Target, N-acetylmuramoyl-L-alanine amidase: MRNITEIIVHCTATPAGRAVTAAEVDRWHRERGFDGIGYHYLVGLDGTIEAGRPEERVGAHCLGHNARSIGVCYVGGCDRDMRPADTRTDAQRRALLRLLKALLRRYPLASIRSHRDFAAKACPSFDATGEYAGLGK

Starting nanobody (VHH): QLQLVESGGGLVQAGGSMRLSCAASGTISGYEMGWHRQAPGKQRELVAKILVTITDYDDSVKGRFTISRDNTKNTVYLQMNSLKVEDTAVYYCAAEKVSSNTYDYWGQGTQVTVSS

Predicted starting complex, target first:
């Protein structure tokens, strides 16, 4: 079991309302040279959670942080003009909360962070670090 | 509407093993699935739950019981090993939509009786 200290939230950086599956993300990441999907979980528009890379495997989602983190990604994160936007549906907000709570029970010393805490980008298009700071307390 | 039907209960000797199954009438991938139990005169209590691949167990069953799910068969399992008399109860399968905080569906229950 890897020593997990962070749960890092991502988005697919796709337009609001566009459906994306874990199989599609797996294909995109393989095209970039990754060994399949780099996230451990993907949250679809309807709140369905798909498993990605197994938790025991090191992810490919946040340079310098993959070894000690779980990657959680929601579908969306851009508006119609491809600008960063918090496009989370109500179902996604509830599913993210549920998933993050379950992961904190598994990894009680982990903190929830935003991808943009560690990279010069807008991902996940909202302040996950701030929003979930009190979760698990 | 999701309907849940438990099977596999019965009489088992203490120290024995039993596997419960919960067949769902439809897709379970959008649900956290769980097993609860109710002994006579007691309140129903959580035994185990599974969200995607993340499992959680009541302390009284850790190391003895294993919850698993097969989304392609819309089925959830509870493998119960090293059974004790205090595990005697009606066991219920439950499904809670991941996007909500309520159990949306319950099975009818299956009796497990552990004899000494």
């Amino acid at each position: 079991m890897r020593n997990i200290t962070e749960i890092i939230v991502h988005c697919t950086a796709t337009p609001a309302g566009r459906a994306v599956t874990a199989a599609e993300v797996d294909r995109w990441h393989r095209e970039r040279g990754f060994d399949g999907i780099g996230y451990h979980y993907l949250v679809g528009l309807d709140g369905t959670i798909e498993a990605g890379r197994p938790e025991e495997r090191v992810g490919a989602h946040c340079l310098g942080h993959n070894a000690r983190s779980i990657g959680v990604c929601y579908v969306g994160g851009c508006d119609r003009d491809m600008r960063p936007a918090d496009t989370r549906t109500d179902a996604q907000r509830r599913a993210l909360l549920r998933l993050l709570k379950a992961l904190l029970r598994r990894y009680p010393l982990a903190s929830i962070r935003s991808h943009r805490d560690f990279a010069a980008k807008a991902c996940p298009s909202f302040d996950a670090t701030g929003e979930y700071a009190g979760l698990g307390k | 509407q999701l309907q849940l039907v438990e099977s596999g209960g019965g009489l088992v000797q203490a120290g024995g093993s039993m596997r419960l199954s919960c067949a769902a009438s439809g897709t379970i991938s959008g649900y956290e699935m769980g097993w609860h139990r109710q002994a006579p005169g007691k309140q129903r209590e959580l035994v185990a739950k599974i969200l995607v691949t993340i499992t959680d167990y009541d302390d009284s069953v850790k190391g003895r019981f294993t919850i698993s799910r097969d989304n392609t068969k819309n089925t959830v399992y509870l493998q119960m090993n090293s059974l004790k008399v205090e595990d005697t109860a009606v066991y219920y399968c439950a499904a809670e939509k991941v996007s909500s905080n309520t159990y949306d569906y319950w099975g009818q229950g299956t009796q497990v009786t552990v004899s000494s």

The site on the amidase combined strands carrying Tyr41 and Gly47 to Ala51 with a helical face running from Ala91 to Arg106, where hydrophobic side chains lay among arginines. The nanobody met it mainly through CDR2 and CDR3.

All structures here were predicted, and every binding outcome was computed from them rather than measured. Each variant was compared with the parent sequence, the best design up to that point. Numbering runs sequentially along each chain, not by an antibody scheme.

The first change was p.Ser99Arg in CDR3, where serine rested against the target's Ala91 and made a backbone hydrogen bond to Arg94. The variant came out far behind in the prediction. No reliable binding pose emerged, perhaps because a long, positive side chain was hard to accommodate beside Arg94.

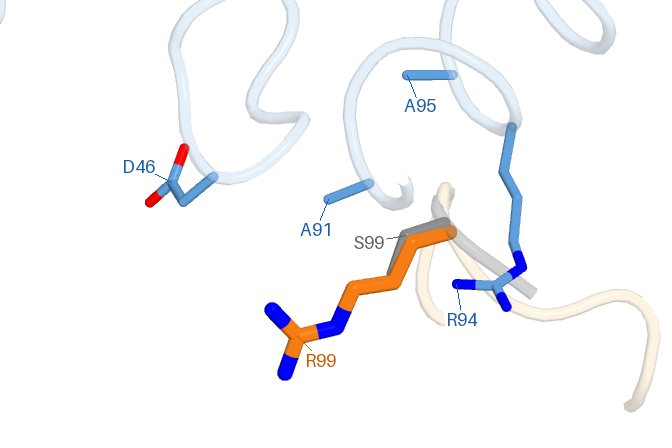
The p.Ser99Arg change, with the old side chain gray, the new one orange and target residues, including Ala91 and Arg94, blue. Throughout, dashed lines are the polar contacts of just the one model drawn; a bond that most other predictions lack is treated as absent in the text.

In CDR2, p.Leu51Val shortened a side chain that leaned on the target's Arg98. Predicted affinity was far lower. The nanobody could not be placed with confidence, which suggested that leucine's extra reach mattered.

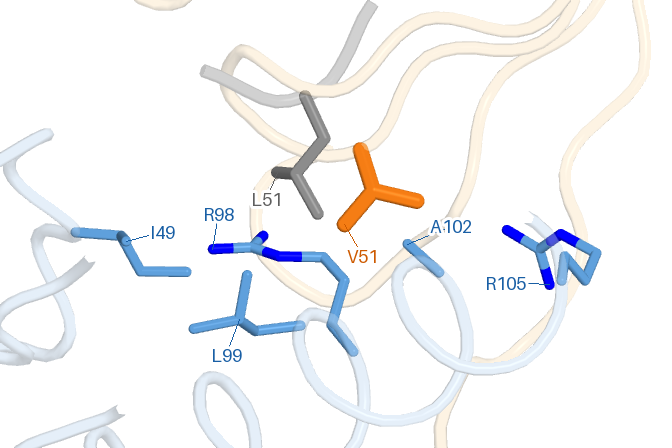
Binder p.Leu51Val near target Ile49, Arg98 and Leu99.

One variant combined p.Leu51Phe, p.Ile54Val, p.Ser99Gln and p.Ser100Asp. On the target, the leucine had touched Arg98 and the isoleucine Tyr41, Ala102 and Leu103, while the serines made backbone hydrogen bonds to Arg94 and Arg98, respectively. It ranked far lower. There was no dependable pose, and no single change could be blamed.

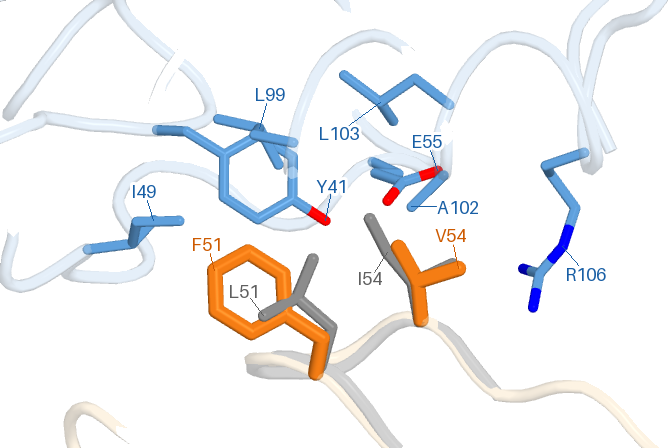
Binder p.Ile54Val and p.Leu51Phe, laid onto the parent's pose, near target Tyr41, Leu99, Ala102 and Leu103.

With p.Lys49Glu, a CDR2 lysine close to the target's similarly charged Arg105 became acidic. This variant was predicted to bind much more weakly. Removing a repulsion might have been expected to help, but no convincing complex formed, and the contacts did not explain why.

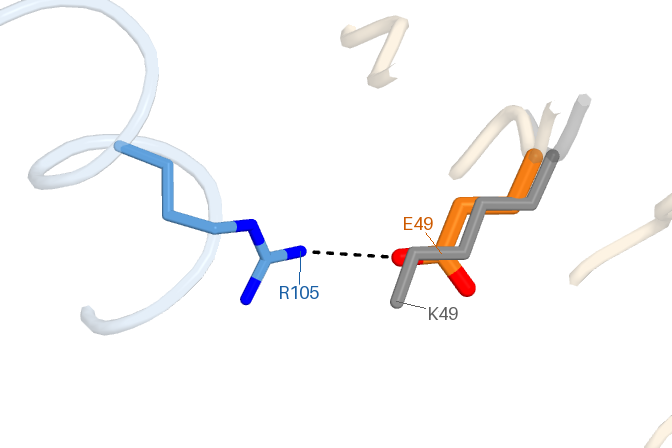
Binder p.Lys49Glu beside target Arg105.

Back in CDR3, p.Ser99Asp replaced the serine lying against the target's Ala91 and Arg94. It ranked far below the parent sequence, still the starting design. Again the pose was uncertain. Since both charges fared badly here, size or the cost of burying a charge seemed likelier causes than its sign.

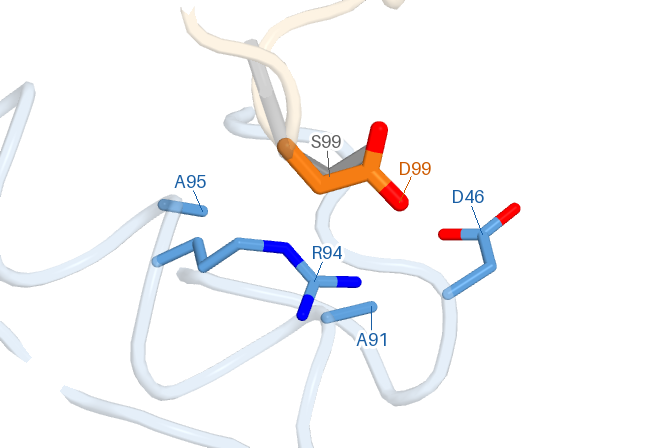
Binder p.Ser99Asp among target Asp46, Ala91, Arg94 and Ala95.

The CDR3 change p.Glu96Val removed a glutamate that lay against the target's Arg98 and formed a salt bridge with it. The variant came out ahead in the prediction and became the parent sequence. Valine still touched Arg98, although the bridge was gone, as was binder Lys97's backbone hydrogen bond to that arginine. With binder Glu32 already offering Arg98 a countercharge, a nonpolar neighbor for its hydrocarbon stem may have been worth more.

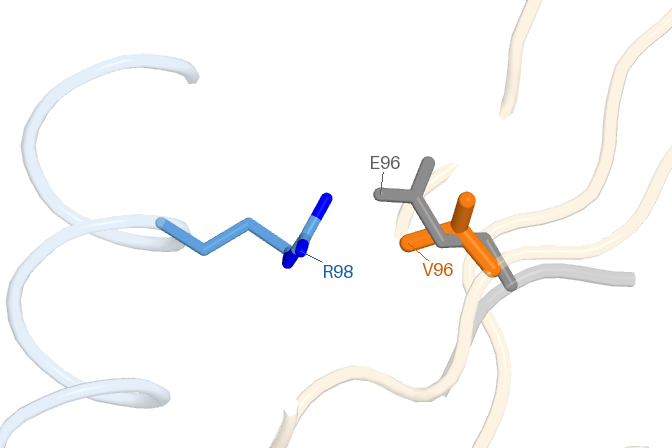
Binder p.Glu96Val beside target Arg98.

Nearby, p.Val98Thr altered a valine that contacted the target's Ile49 and Ala95 and made a backbone hydrogen bond to its Arg98. Predicted affinity was higher, and the change was kept. Threonine gave up Ala95, retained the other contacts and added a hydrogen bond to the backbone of target Gly47. It probably helped by supplying a hydroxyl in nearly the same shape as valine.

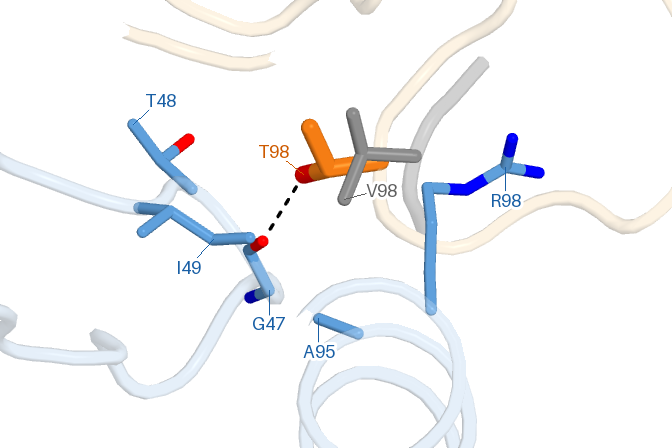
Binder p.Val98Thr with target Gly47, Ile49, Ala95 and Arg98.

Next came p.Ser29Arg, p.Asp56Glu, p.Val96Ile and p.Lys97Arg together. In CDR1, Ser29 had only grazed the target's Thr48 and Ile49, while Asp56 in CDR2 formed a salt bridge with target Arg105. Val96 rested on target Arg98, which Lys97 merely brushed. The combination was predicted to bind more tightly and was carried forward whole. Arg29 gained a salt bridge to target Glu50, and Glu56 both paired with Arg105 and lay against it. Contacts at 96 and 97 were unchanged, and binder Leu51 lost touch with target Ile49. Longer charged side chains at 29 and 56 plausibly helped, though neither was tested alone.

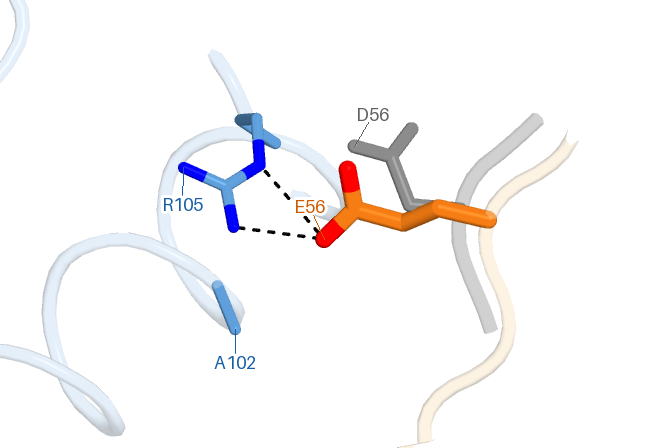
Binder p.Asp56Glu near target Ala102 and Arg105.

The reversal p.Ile96Val trimmed the isoleucine resting on target Arg98. It ranked about the same, so the parent sequence kept isoleucine. Valine made the same contact, suggesting that the extra carbon had contributed little to the preceding gain.

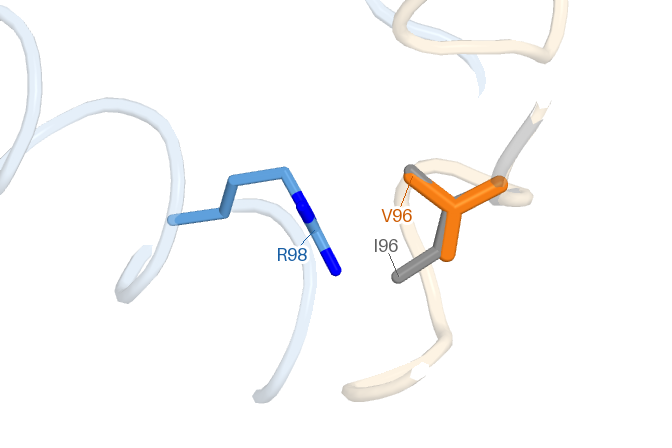
Binder p.Ile96Val beside target Arg98.

Another variant joined p.Arg29Ile, p.Gly30Gln and p.Glu32Asp in CDR1 with p.Thr55Trp in CDR2. Arg29 and Glu32 had formed salt bridges with target Glu50 and Arg98, respectively, while Gly30 skimmed target Thr48 and Thr55 skimmed Arg106. Predicted affinity was much lower. Ile29 touched Thr48 in place of the Glu50 bridge, Asp32 stayed paired with Arg98 and pressed against it, and Gln30 and Trp55 remained peripheral. The lost bridge was a plausible cause, but could not be separated from the other changes.

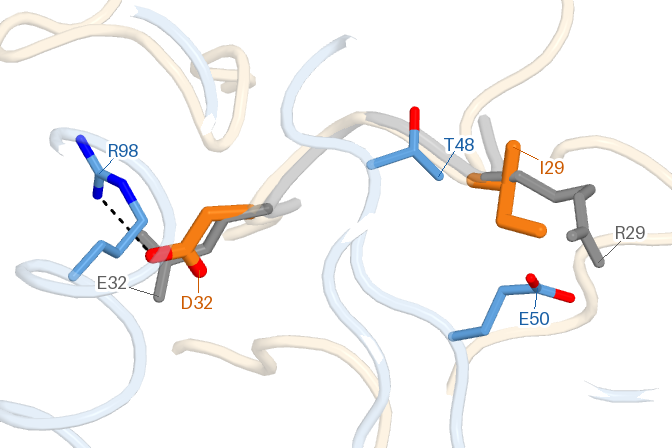
Binder p.Arg29Ile and p.Glu32Asp with target Thr48, Glu50 and Arg98.

In CDR3, p.Ser100Thr added a methyl group to a residue whose backbone hydrogen-bonded to target Arg98. This variant came out behind in the prediction. The bond survived and binder Thr98 gained contact with Arg98, so the contacts offered no clear explanation.

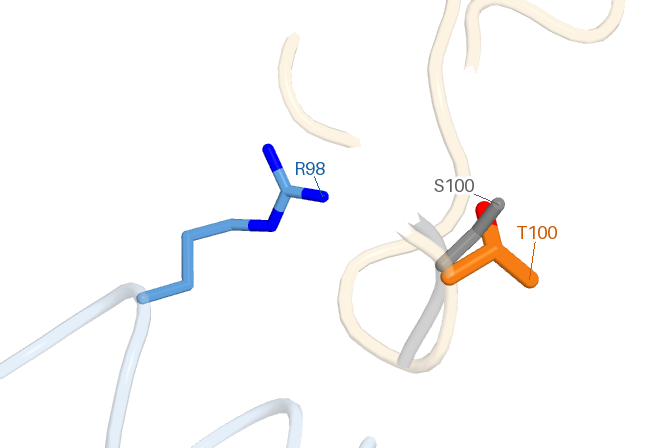
Binder p.Ser100Thr beside target Arg98.

The changes p.Leu51Ile, p.Thr53Ser, p.Ile96Val and p.Ser99Gly spanned CDR2 and CDR3. On the target, the leucine had contacted Arg98 and Leu99, the threonine had hydrogen-bonded to Tyr41, the isoleucine had touched Arg98, and the serine had engaged Ala91 and Arg94. The variant ranked lower. Those Leu99, Tyr41 and Ala91 contacts disappeared, although Ser53 made a backbone hydrogen bond to target Arg106, and binder Thr98 gained a backbone-to-backbone bond with Ala95 and contact with Arg98. The losses may have outweighed the gains, since p.Ile96Val alone had been neutral.

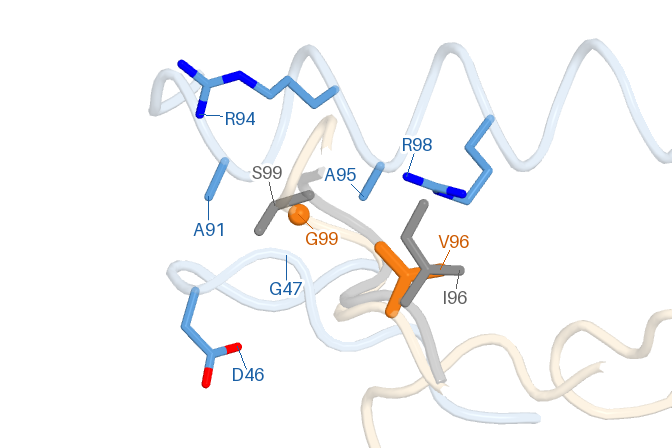
Binder p.Ser99Gly and p.Ile96Val near target Ala91, Arg94, Ala95 and Arg98.

Further along CDR3, p.Thr102Ser changed a residue with no lasting target contact. Predicted affinity was essentially unchanged, and the parent sequence stood. Serine found no steady partner either, as would be expected outside the interface.

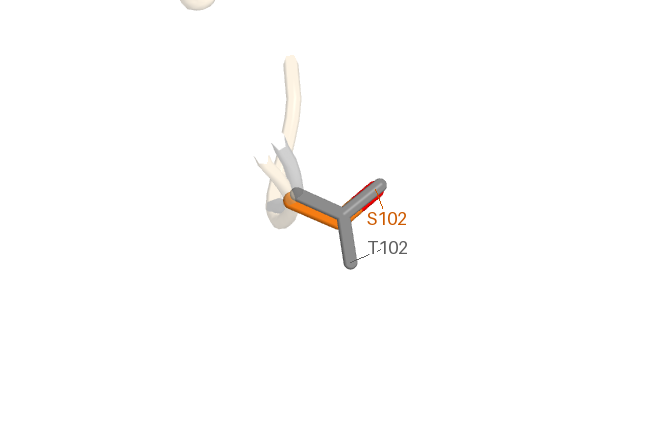
Binder p.Thr102Ser, with no target residue near enough to draw.

With p.Ser99Tyr, an aromatic residue replaced the serine next to target Ala91 and Arg94. The variant was predicted to bind more weakly. Tyrosine lay against both, but the backbone hydrogen bond to Arg94 vanished, possibly because the ring's bulk shifted the loop.

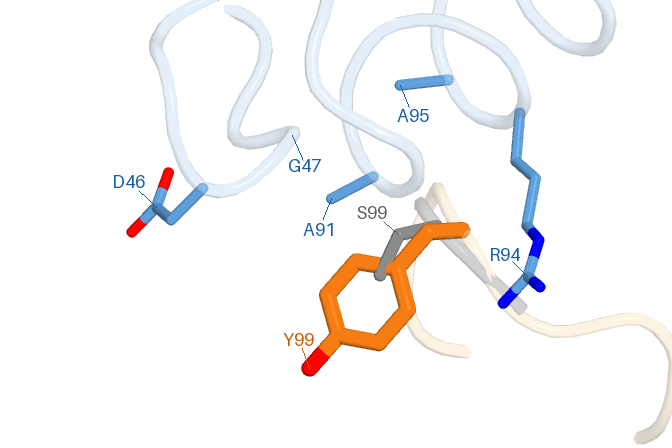
Binder p.Ser99Tyr among target Asp46, Ala91, Arg94 and Ala95.

In CDR2, p.Ile54Asp put a charge where isoleucine had nestled among the target's Tyr41, Ala102, Leu103 and Arg106. It fell far behind in the prediction. Aspartate formed salt bridges with Arg105 and Arg106 but abandoned the hydrophobic residues. Binder Leu51 also lost Leu99, Thr53 lost its bond to Tyr41, and Lys49 no longer sat near Arg105. New salt bridges apparently could not replace a hydrophobic anchor for the loop.

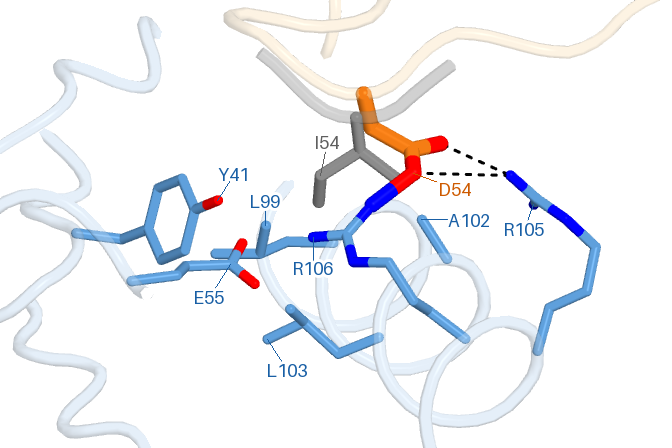
Binder p.Ile54Asp with target Tyr41, Ala102, Leu103, Arg105 and Arg106.

The best design overall carried p.Ser29Arg, p.Asp56Glu, p.Glu96Ile, p.Lys97Arg and p.Val98Thr. It ranked far higher than the start, with a confidently predicted interface.

Final sequence: QLQLVESGGGLVQAGGSMRLSCAASGTIRGYEMGWHRQAPGKQRELVAKILVTITEYDDSVKGRFTISRDNTKNTVYLQMNSLKVEDTAVYYCAAIRTSSNTYDYWGQGTQVTVSS

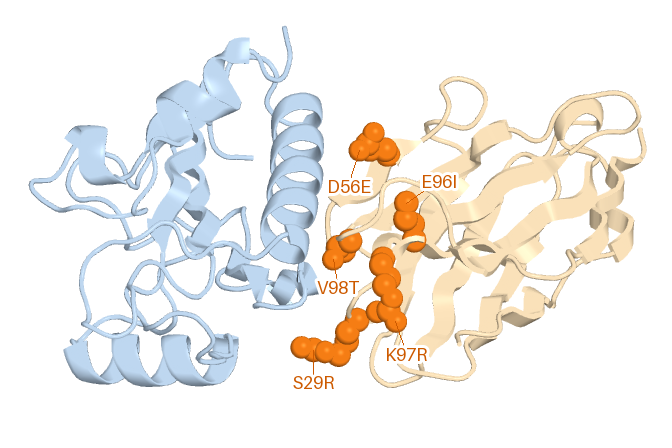
The final complex, with the target pale blue, the binder pale orange and side chains differing from the start as orange spheres.

Against this target, the predictions favored a hydrophobic center in CDR2: Leu51 on target Arg98 and Leu99, Val52 on Tyr41, Ile49 and Ala51, and Ile54 between Tyr41 and the helix, with Thr53 hydrogen-bonding to Tyr41. In CDR3, they preferred valine or isoleucine at 96 against target Arg98, threonine at 98 to reach the Gly47 backbone, and serines at 99 and 100. Around these, the favored design paired binder Arg29, Glu32 and Glu56 with target Glu50, Arg98 and Arg105, respectively.

The predictions argued against shortening binder Leu51, placing bulk or charge at 99, or branching at 100. Nor did the target's many arginines make acids generally welcome: introducing one at binder position 49, 54 or 99 sharply lowered predicted affinity, while replacing the one at 96 raised it.